# Nanobody mutations against Desulfosarcina ThiS

The surface this nanobody covers on the thiamine biosynthesis protein ThiS from Desulfosarcina mixes acidic and hydrophobic side chains. It spans an N-terminal strand segment, a short helix and the loop that follows it. Nothing has been assayed: the structures and all effects on binding are model predictions.

Target sequence: MVYLDDIAIAWQEGMTVADLLDDVAADYHYAVVKLDGRLVSRPHFASTPVTDGSRIVPLPMIAGG

Starting nanobody (VHH): QVQLVESGGGLVQAGGSLRLSCAASGSISSNNIMGWYRQAPGKQRELVAAITRKGTTGYADSVKGRFTISRDNAKNTVYLQMNSLKPGDTAVYYCNLYLLGPLGTEHYWGQGTQVTVSS

The two are predicted to dock like this:
């Protein structure tokens, strides 16, 4: 399973961050996600694998105040 | 605003079946996951099943093979077919809409529907 917050969906071998976001967030282009506690930027989404049991949180773009 | 209305709960004997429905209305972005959670008295709320807009599903281990989640995107409606019910499935079942938006993620909840599985 892959976890978004406390939501779990099926994991597939070879799944990347890009694959997951295409399924759940296709209409909005997140710039950064948190994957297992580390930040992954959009240029690396397609080359970053999601492992079985991974936790991922898309992060909003928040400009500093 | 988003509103979620559940239906289909009730009392059923062990081994029986129920089908829950949840209709979502309001301003709903296409970046969403719909699902069902449940909470038994004295226990923490737990995920039962989730389904993405493209149909990718996830199930809690305790319900795999017995419950089937589905959705109708044109109606913004999610369904939970519950088969082979056990007394341990007794809980209030909550519909959930998980929105993935530009300002972050949000959960929206229905009022809950009681499912009671006897002996």

Numbering is sequential along each chain, with no antibody scheme applied. At the start, the binder's CDR1 meets the target's Val24 to Asp27, and CDR2 lies against its Ile9, Ala10, Asp22 and Asp23. CDR3 reaches the target's Leu4, Asp5, Ile7 and Tyr30. Every mutation is in the binder, and each mutant is built on the best design so far.

## A50P + L100V

If A50P + L100V is engineered into this binder, the target is predicted to find it an essentially unchanged partner. In CDR2, Pro50 rests against the target's Ile7 and Ile9, where alanine made little contact. In CDR3, Val100 gains the target's Ala25 and Pro58 but gives up Val24 and a backbone hydrogen bond to Tyr30. These changes may cancel out, and the starting design stays.

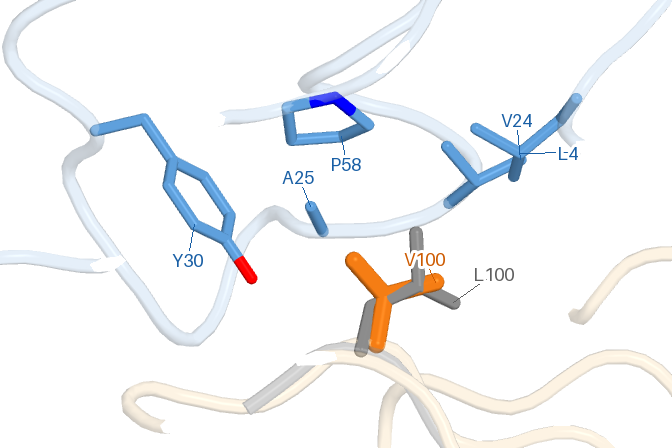
L100V near the target's Val24, Ala25, Tyr30 and Pro58, with the old side chain gray, the new one orange and target residues blue. Here and below, any dashes link polar atoms that lie close in one sampled model; a bond that most other predictions lack is treated as absent in the text.

## T57Y + L103N + G104W

T57Y + L103N + G104W, compared with the best design so far, produces looser predicted binding. Tyr57 keeps threonine's backbone hydrogen bond with the target's Ala10, Asn103 reaches its Ile62, and Trp104 only grazes the surface, as glycine did. The contacts do not explain the loss.

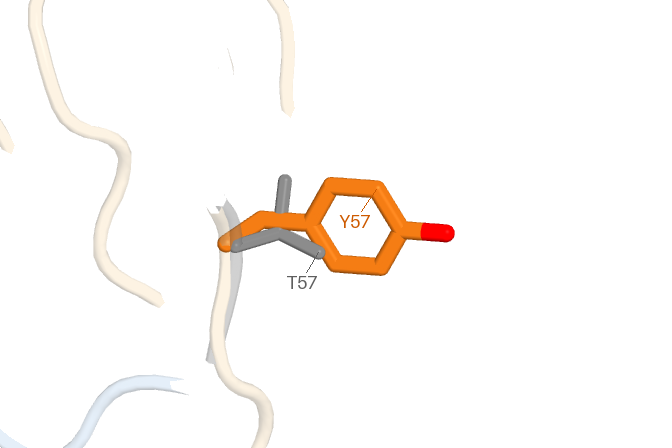
T57Y, with no target residue near enough to draw.

## Y98R + L103Y

With Y98R + L103Y, the binder's predicted affinity for the target falls. The CDR3 residue Tyr98 lies across the target's Leu4, Asp5 and Ile7. Arginine keeps Ile7, hydrogen-bonds to the Leu4 backbone and forms a salt bridge with Asp6, while Tyr103 hardly reaches the target. An exposed salt bridge may be a poor exchange for the ring's broad contact.

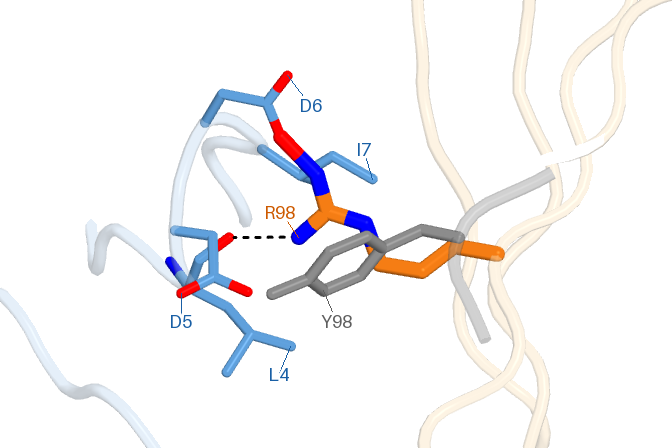
Y98R beside the target's Leu4, Asp5, Asp6 and Ile7.

## K54R + T105S + H107R

If the binder carries K54R + T105S + H107R, the target is expected to hold it about as tightly as before. Arg54 preserves lysine's salt bridge with the target's Asp22. Ser105 adds a hydrogen bond to the target's Asp5, and Arg107 pairs with Asp5 and Asp6 but loses histidine's contact with Ile7. The new polar contacts bring no net gain, so the set is not kept.

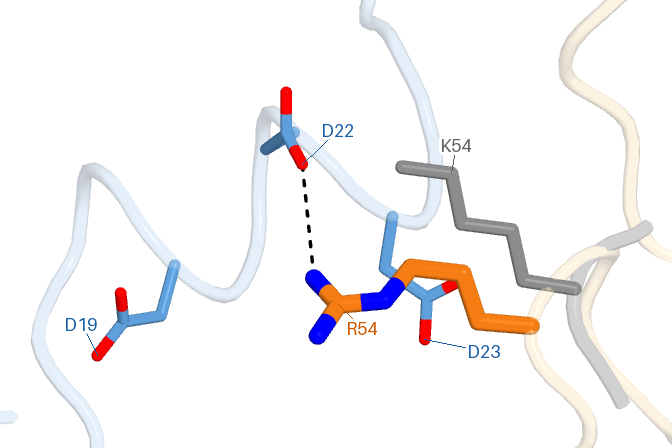
K54R near the target's Asp19, Asp22 and Asp23.

## N31V + G101P

Against the best design so far, N31V + G101P gives looser computed binding. In CDR1, Asn31 hydrogen-bonds to the backbone of the target's Ala26 and Asp27, whereas valine makes no lasting contact. Pro101, which has no amide hydrogen, loses glycine's backbone bond to the target's Tyr30. Both loops shed contacts with little to replace them, a plausible cause of the decline.

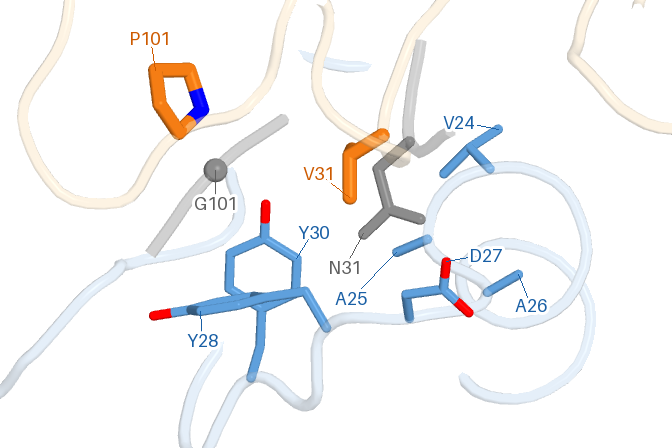
N31V + G101P with the target's Val24 to Tyr28 and Tyr30.

## K54R + P102D

With K54R + P102D, modelled affinity drops. Arg54 again pairs with the target's Asp22. Asp102 stays against the target's Tyr28, as proline did, and adds a backbone bond with Met61. However, the binder's framework residues Tyr37 and Leu47 let go of the target's Asp6 and Ile7. Extra negative charge near an acidic target may also be unhelpful.

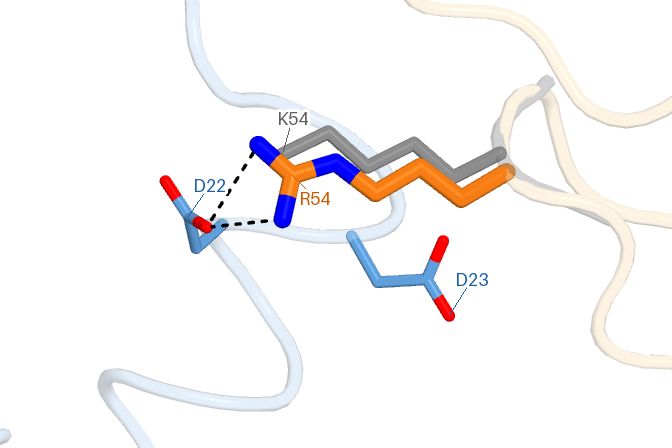
K54R beside the target's Asp22 and Asp23.

## S30P + T56W

If S30P + T56W is introduced, the target is predicted to find the binder a looser partner. Pro30 loses serine's hydrogen bond to the target's Asp27, and the binder's Asn31 loses its bonds to the target backbone. Trp56 keeps the target's Ile9 and reaches Met15, but drops threonine's bond to Asp23. The added hydrophobic contact apparently does not compensate.

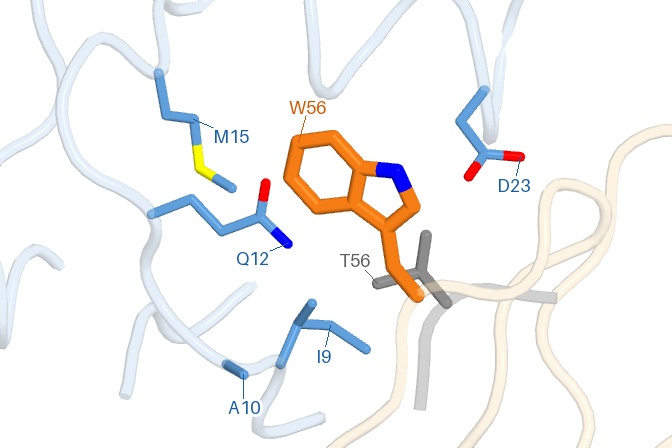
T56W among the target's Ile9, Ala10, Gln12, Met15 and Asp23.

## S30T + Y98R + P102G

S30T + Y98R + P102G weakens predicted binding relative to the best design so far. Thr30 preserves the hydrogen bond to the target's Asp27. Arg98 again bridges to the target's Asp6 while losing the ring's contacts with Leu4 and Asp5, and Gly102 only brushes its Tyr28. This fits a preference for tyrosine at 98, although a more flexible CDR3 could also contribute.

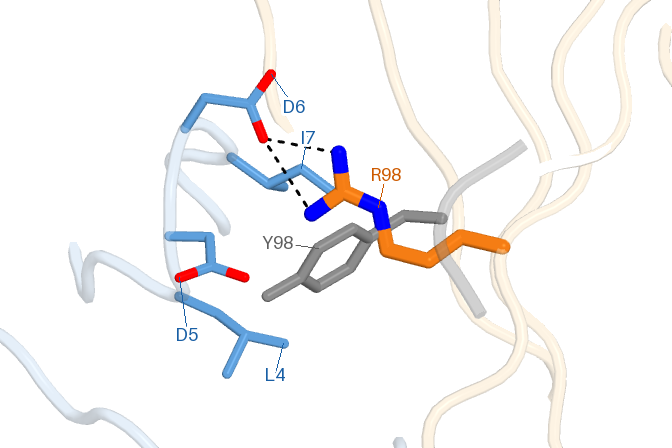
Y98R with the target's Leu4 to Ile7.

## G58F + H107R

With G58F + H107R, predicted affinity falls, and the binder has no reliable placement on the target. New contacts therefore cannot be read. H107R was tolerated in an earlier set, so suspicion rests on Phe58, which puts a rigid ring where glycine sat close to the target's Met1 and Ala8 to Ala10.

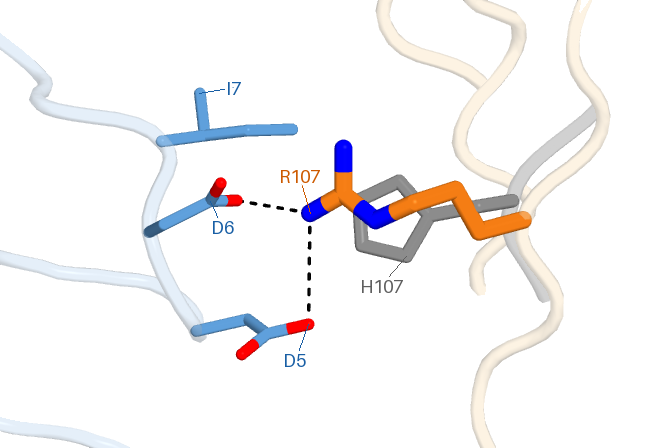
H107R with the target's Asp5, Asp6 and Ile7.

## S29D + N31G + T105K

If S29D + N31G + T105K is built in, the target is predicted to find the binder a tighter partner. Thr105 had no steady contact, but Lys105 forms a salt bridge with the target's Asp5, hydrogen-bonds to the Pro58 backbone and leans on Pro60. Its length and charge suit that site.

Gly31 gives up asparagine's hydrogen bonds, while the binder's Asn32 gains a backbone bond with the target's Val24, perhaps because glycine lets CDR1 settle differently. Asp29 stays out of contact. The gain cannot be assigned to one mutation, and all three are carried forward.

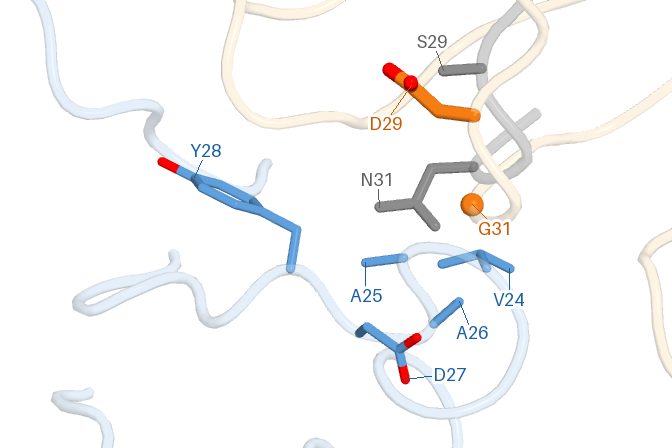
N31G and S29D near the target's Val24 to Tyr28.

## T52Y + T56W + K105I

Compared with the new best design so far, T52Y + T56W + K105I produces far looser predicted binding, with no trustworthy model of the complex. Thr52 had fitted against the target's Ile9, Asp23 and Val24, with Thr56 close by. Large rings probably crowd this area, and isoleucine cannot replace the salt bridge from Lys105 to the target's Asp5.

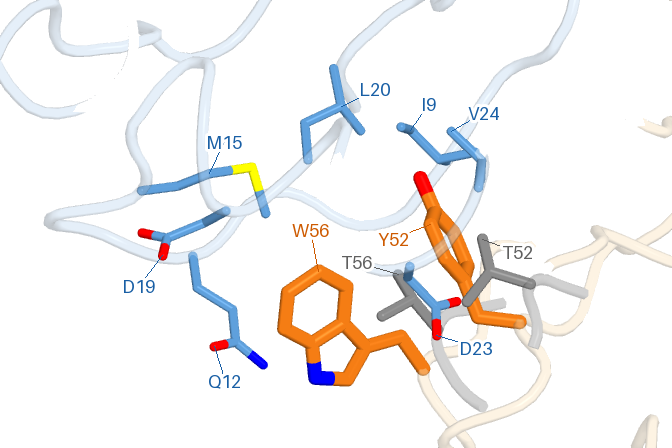
T52Y and T56W with the target's Ile9, Met15, Asp23 and Val24.

## K54R + G58N + G104K

With K54R + G58N + G104K, the computed affinity rises. Arg54 holds the salt bridge to the target's Asp22 and also bonds to that residue's backbone. Asn58 turns glycine's marginal contact into packing against the target's Met1 and Ala8, with a hydrogen bond to the Ala8 backbone. Lys104 makes little contact, though its charge may suit the acidic target. Earlier K54R sets brought no gain, hinting that the other mutations matter here. All three are kept.

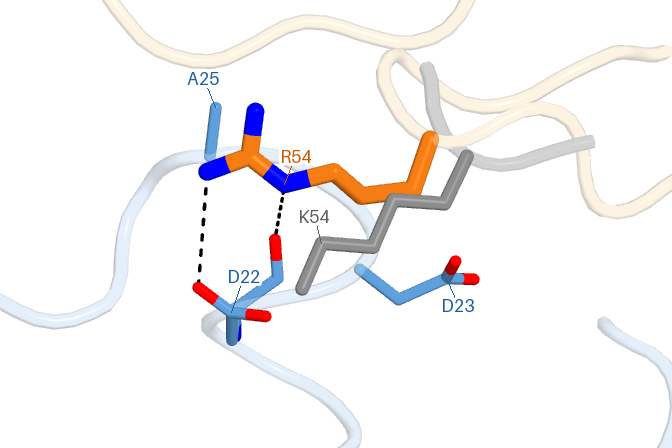
K54R next to the target's Asp22, Asp23 and Ala25.

## R53L + T56Y + K105W

If R53L + T56Y + K105W is added, the target is expected to find the binder a much looser partner. The binder shifts on the surface. Leu53 loses arginine's contacts with the target's Val24 and Ala25, and Tyr56 bonds to Gln12 instead of Asp23. Trp105 covers the target's Leu4, Asp5, Val24 and Pro58 but forfeits the salt bridge. The bulky rings may be pushing the loops out of register.

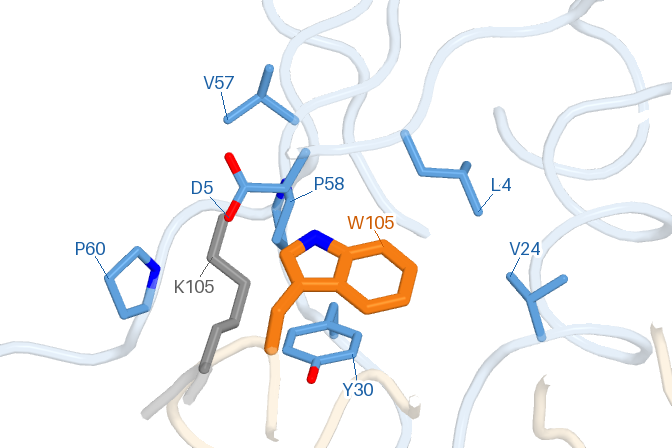
K105W among the target's Leu4, Asp5, Val24, Pro58 and Pro60.

## S30K + T52L + R53T

S30K + T52L + R53T, set against the best design so far, loosens modelled binding. Leu52 touches the same target residues as threonine but has no hydroxyl, and the hydrogen bonds to the target's Asp23 disappear. That is the likeliest cost, since Thr53 keeps arginine's contacts with the target's Val24 and Ala25, and Lys30 remains peripheral.

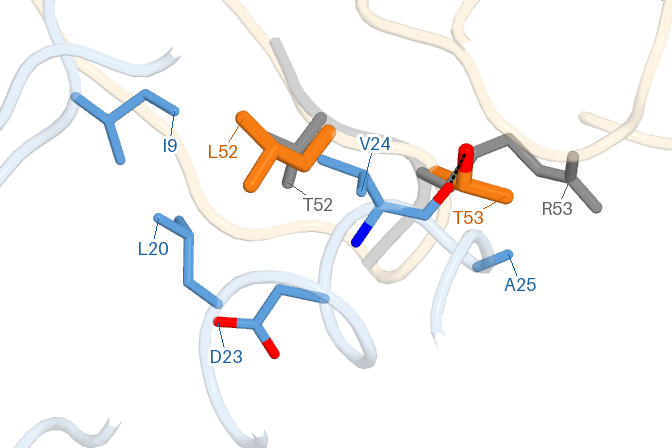
T52L and R53T beside the target's Ile9, Asp23, Val24 and Ala25.

## S30A + N32T + R54G

With S30A + N32T + R54G, predicted affinity declines. Ala30 stays at the edge of the interface, and Thr32 retains the backbone bond with the target's Val24. Gly54 keeps a backbone bond with the target's Asp23 but loses both the packing against it and the salt bridge to Asp22. The missing basic side chain is the probable cause.

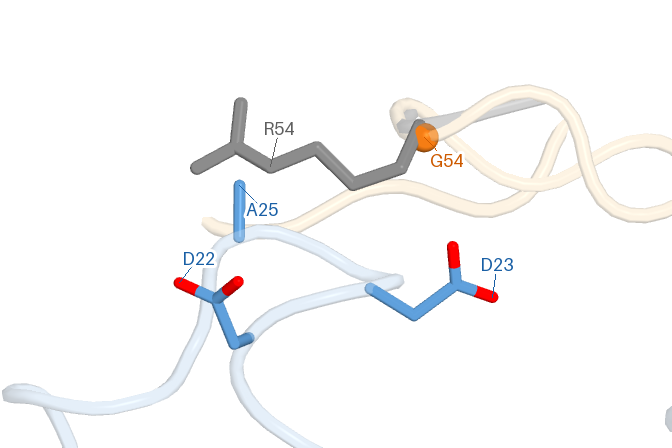
R54G near the target's Asp22, Asp23 and Ala25.

## G31N + I33Y + N58M

If G31N + I33Y + N58M is engineered in, the target is predicted to hold the binder far more loosely. Asn31 recovers its bonds to the target's Ala26 and Asp27, but the binder's Asn32 loses its link to Val24. Ile33 spanned the target's Ile7 and Val24, whereas tyrosine leaves Val24 for Ala8. Met58 lacks asparagine's bond to the target's Ala8 backbone. Together these changes appear to unseat CDR1 and CDR2.

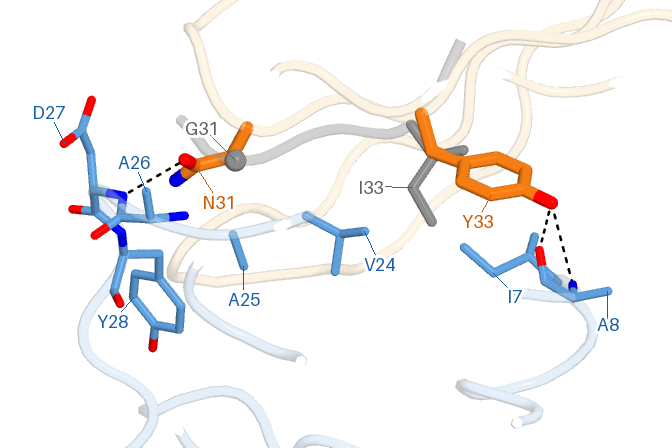
I33Y and G31N with the target's Ile7, Ala8 and Val24 to Tyr28.

## R53K + L100F

R53K + L100F produces weaker predicted binding than the best design so far. Lys53 stays against the target's Val24 and Ala25 but loses a backbone bond with Asp23. Phe100 keeps leucine's contacts with the target's Leu4 and Val24 and adds Ala26, Tyr30 and Pro58. The ring may overfill the site, though the contacts give no clear explanation.

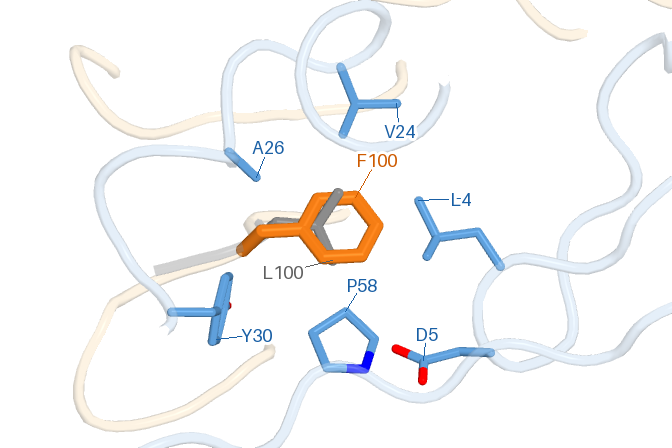
L100F among the target's Leu4, Val24, Ala26, Tyr30 and Pro58.

## R53Y + P102V

With R53Y + P102V, the binder's predicted affinity rises. Tyr53 lies against the target's Val24 and Ala25, as arginine did, and Val102 keeps proline's contact with His29. Each loses a backbone bond, with the target's Asp23 and Met61 respectively, so the contacts alone do not account for the gain. An aromatic face may suit the nonpolar Val24 and Ala25 better than a charged chain. Both mutations are kept.

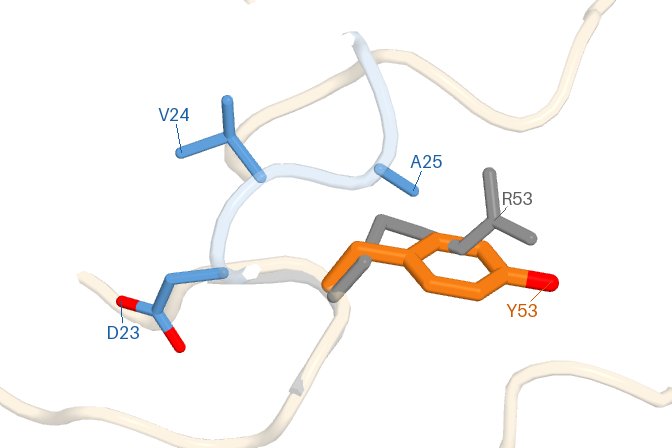
R53Y beside the target's Asp23, Val24 and Ala25.

## The best design overall

The best design carries S29D + N31G + R53Y + K54R + G58N + P102V + G104K + T105K. It is predicted to bind far better than the start, and its interface is modelled with confidence.

Final sequence: QVQLVESGGGLVQAGGSLRLSCAASGSIDSGNIMGWYRQAPGKQRELVAAITYRGTTNYADSVKGRFTISRDNAKNTVYLQMNSLKPGDTAVYYCNLYLLGVLKKEHYWGQGTQVTVSS

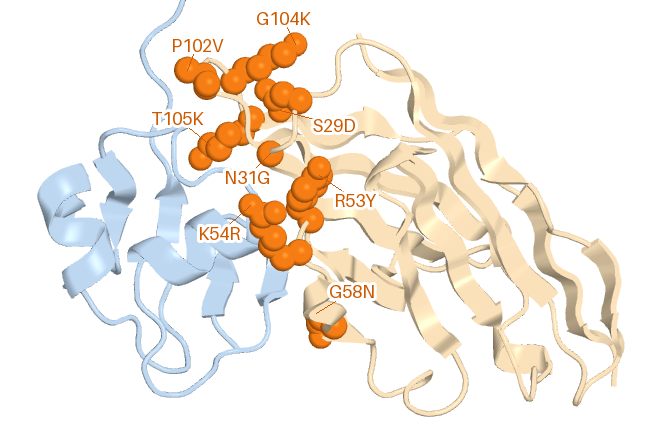
The final complex, with the target pale blue, the binder pale orange and side chains that differ from the start as orange spheres.

## What this target wants

The predictions favor close-fitting hydrophobic contact bordered by well-placed positive charges. Because mutations came in sets, individual preferences are inferences. The binder's Ile33, Tyr98 and Leu100 cover the target's Leu4, Ile7 and Val24, and Tyr53 adds an aromatic face against Val24 and Ala25. Long basic side chains at binder positions 54 and 105 pair with the target's Asp22 and Asp5.

Small residues are favored where the chains come close. Threonines at binder positions 52 and 56 bond to the target's Asp23, Asn58 bonds to its Ala8 backbone, and Gly31 accompanies backbone pairing of CDR1 with its Val24 and Ala25.

The predictions argue against large rings at binder positions 33, 52, 56, 58 and 100, against removing the charge at 54 or 105, and against trading Tyr98 for arginine. Here an extra salt bridge or a wider contact area does not by itself improve predicted binding.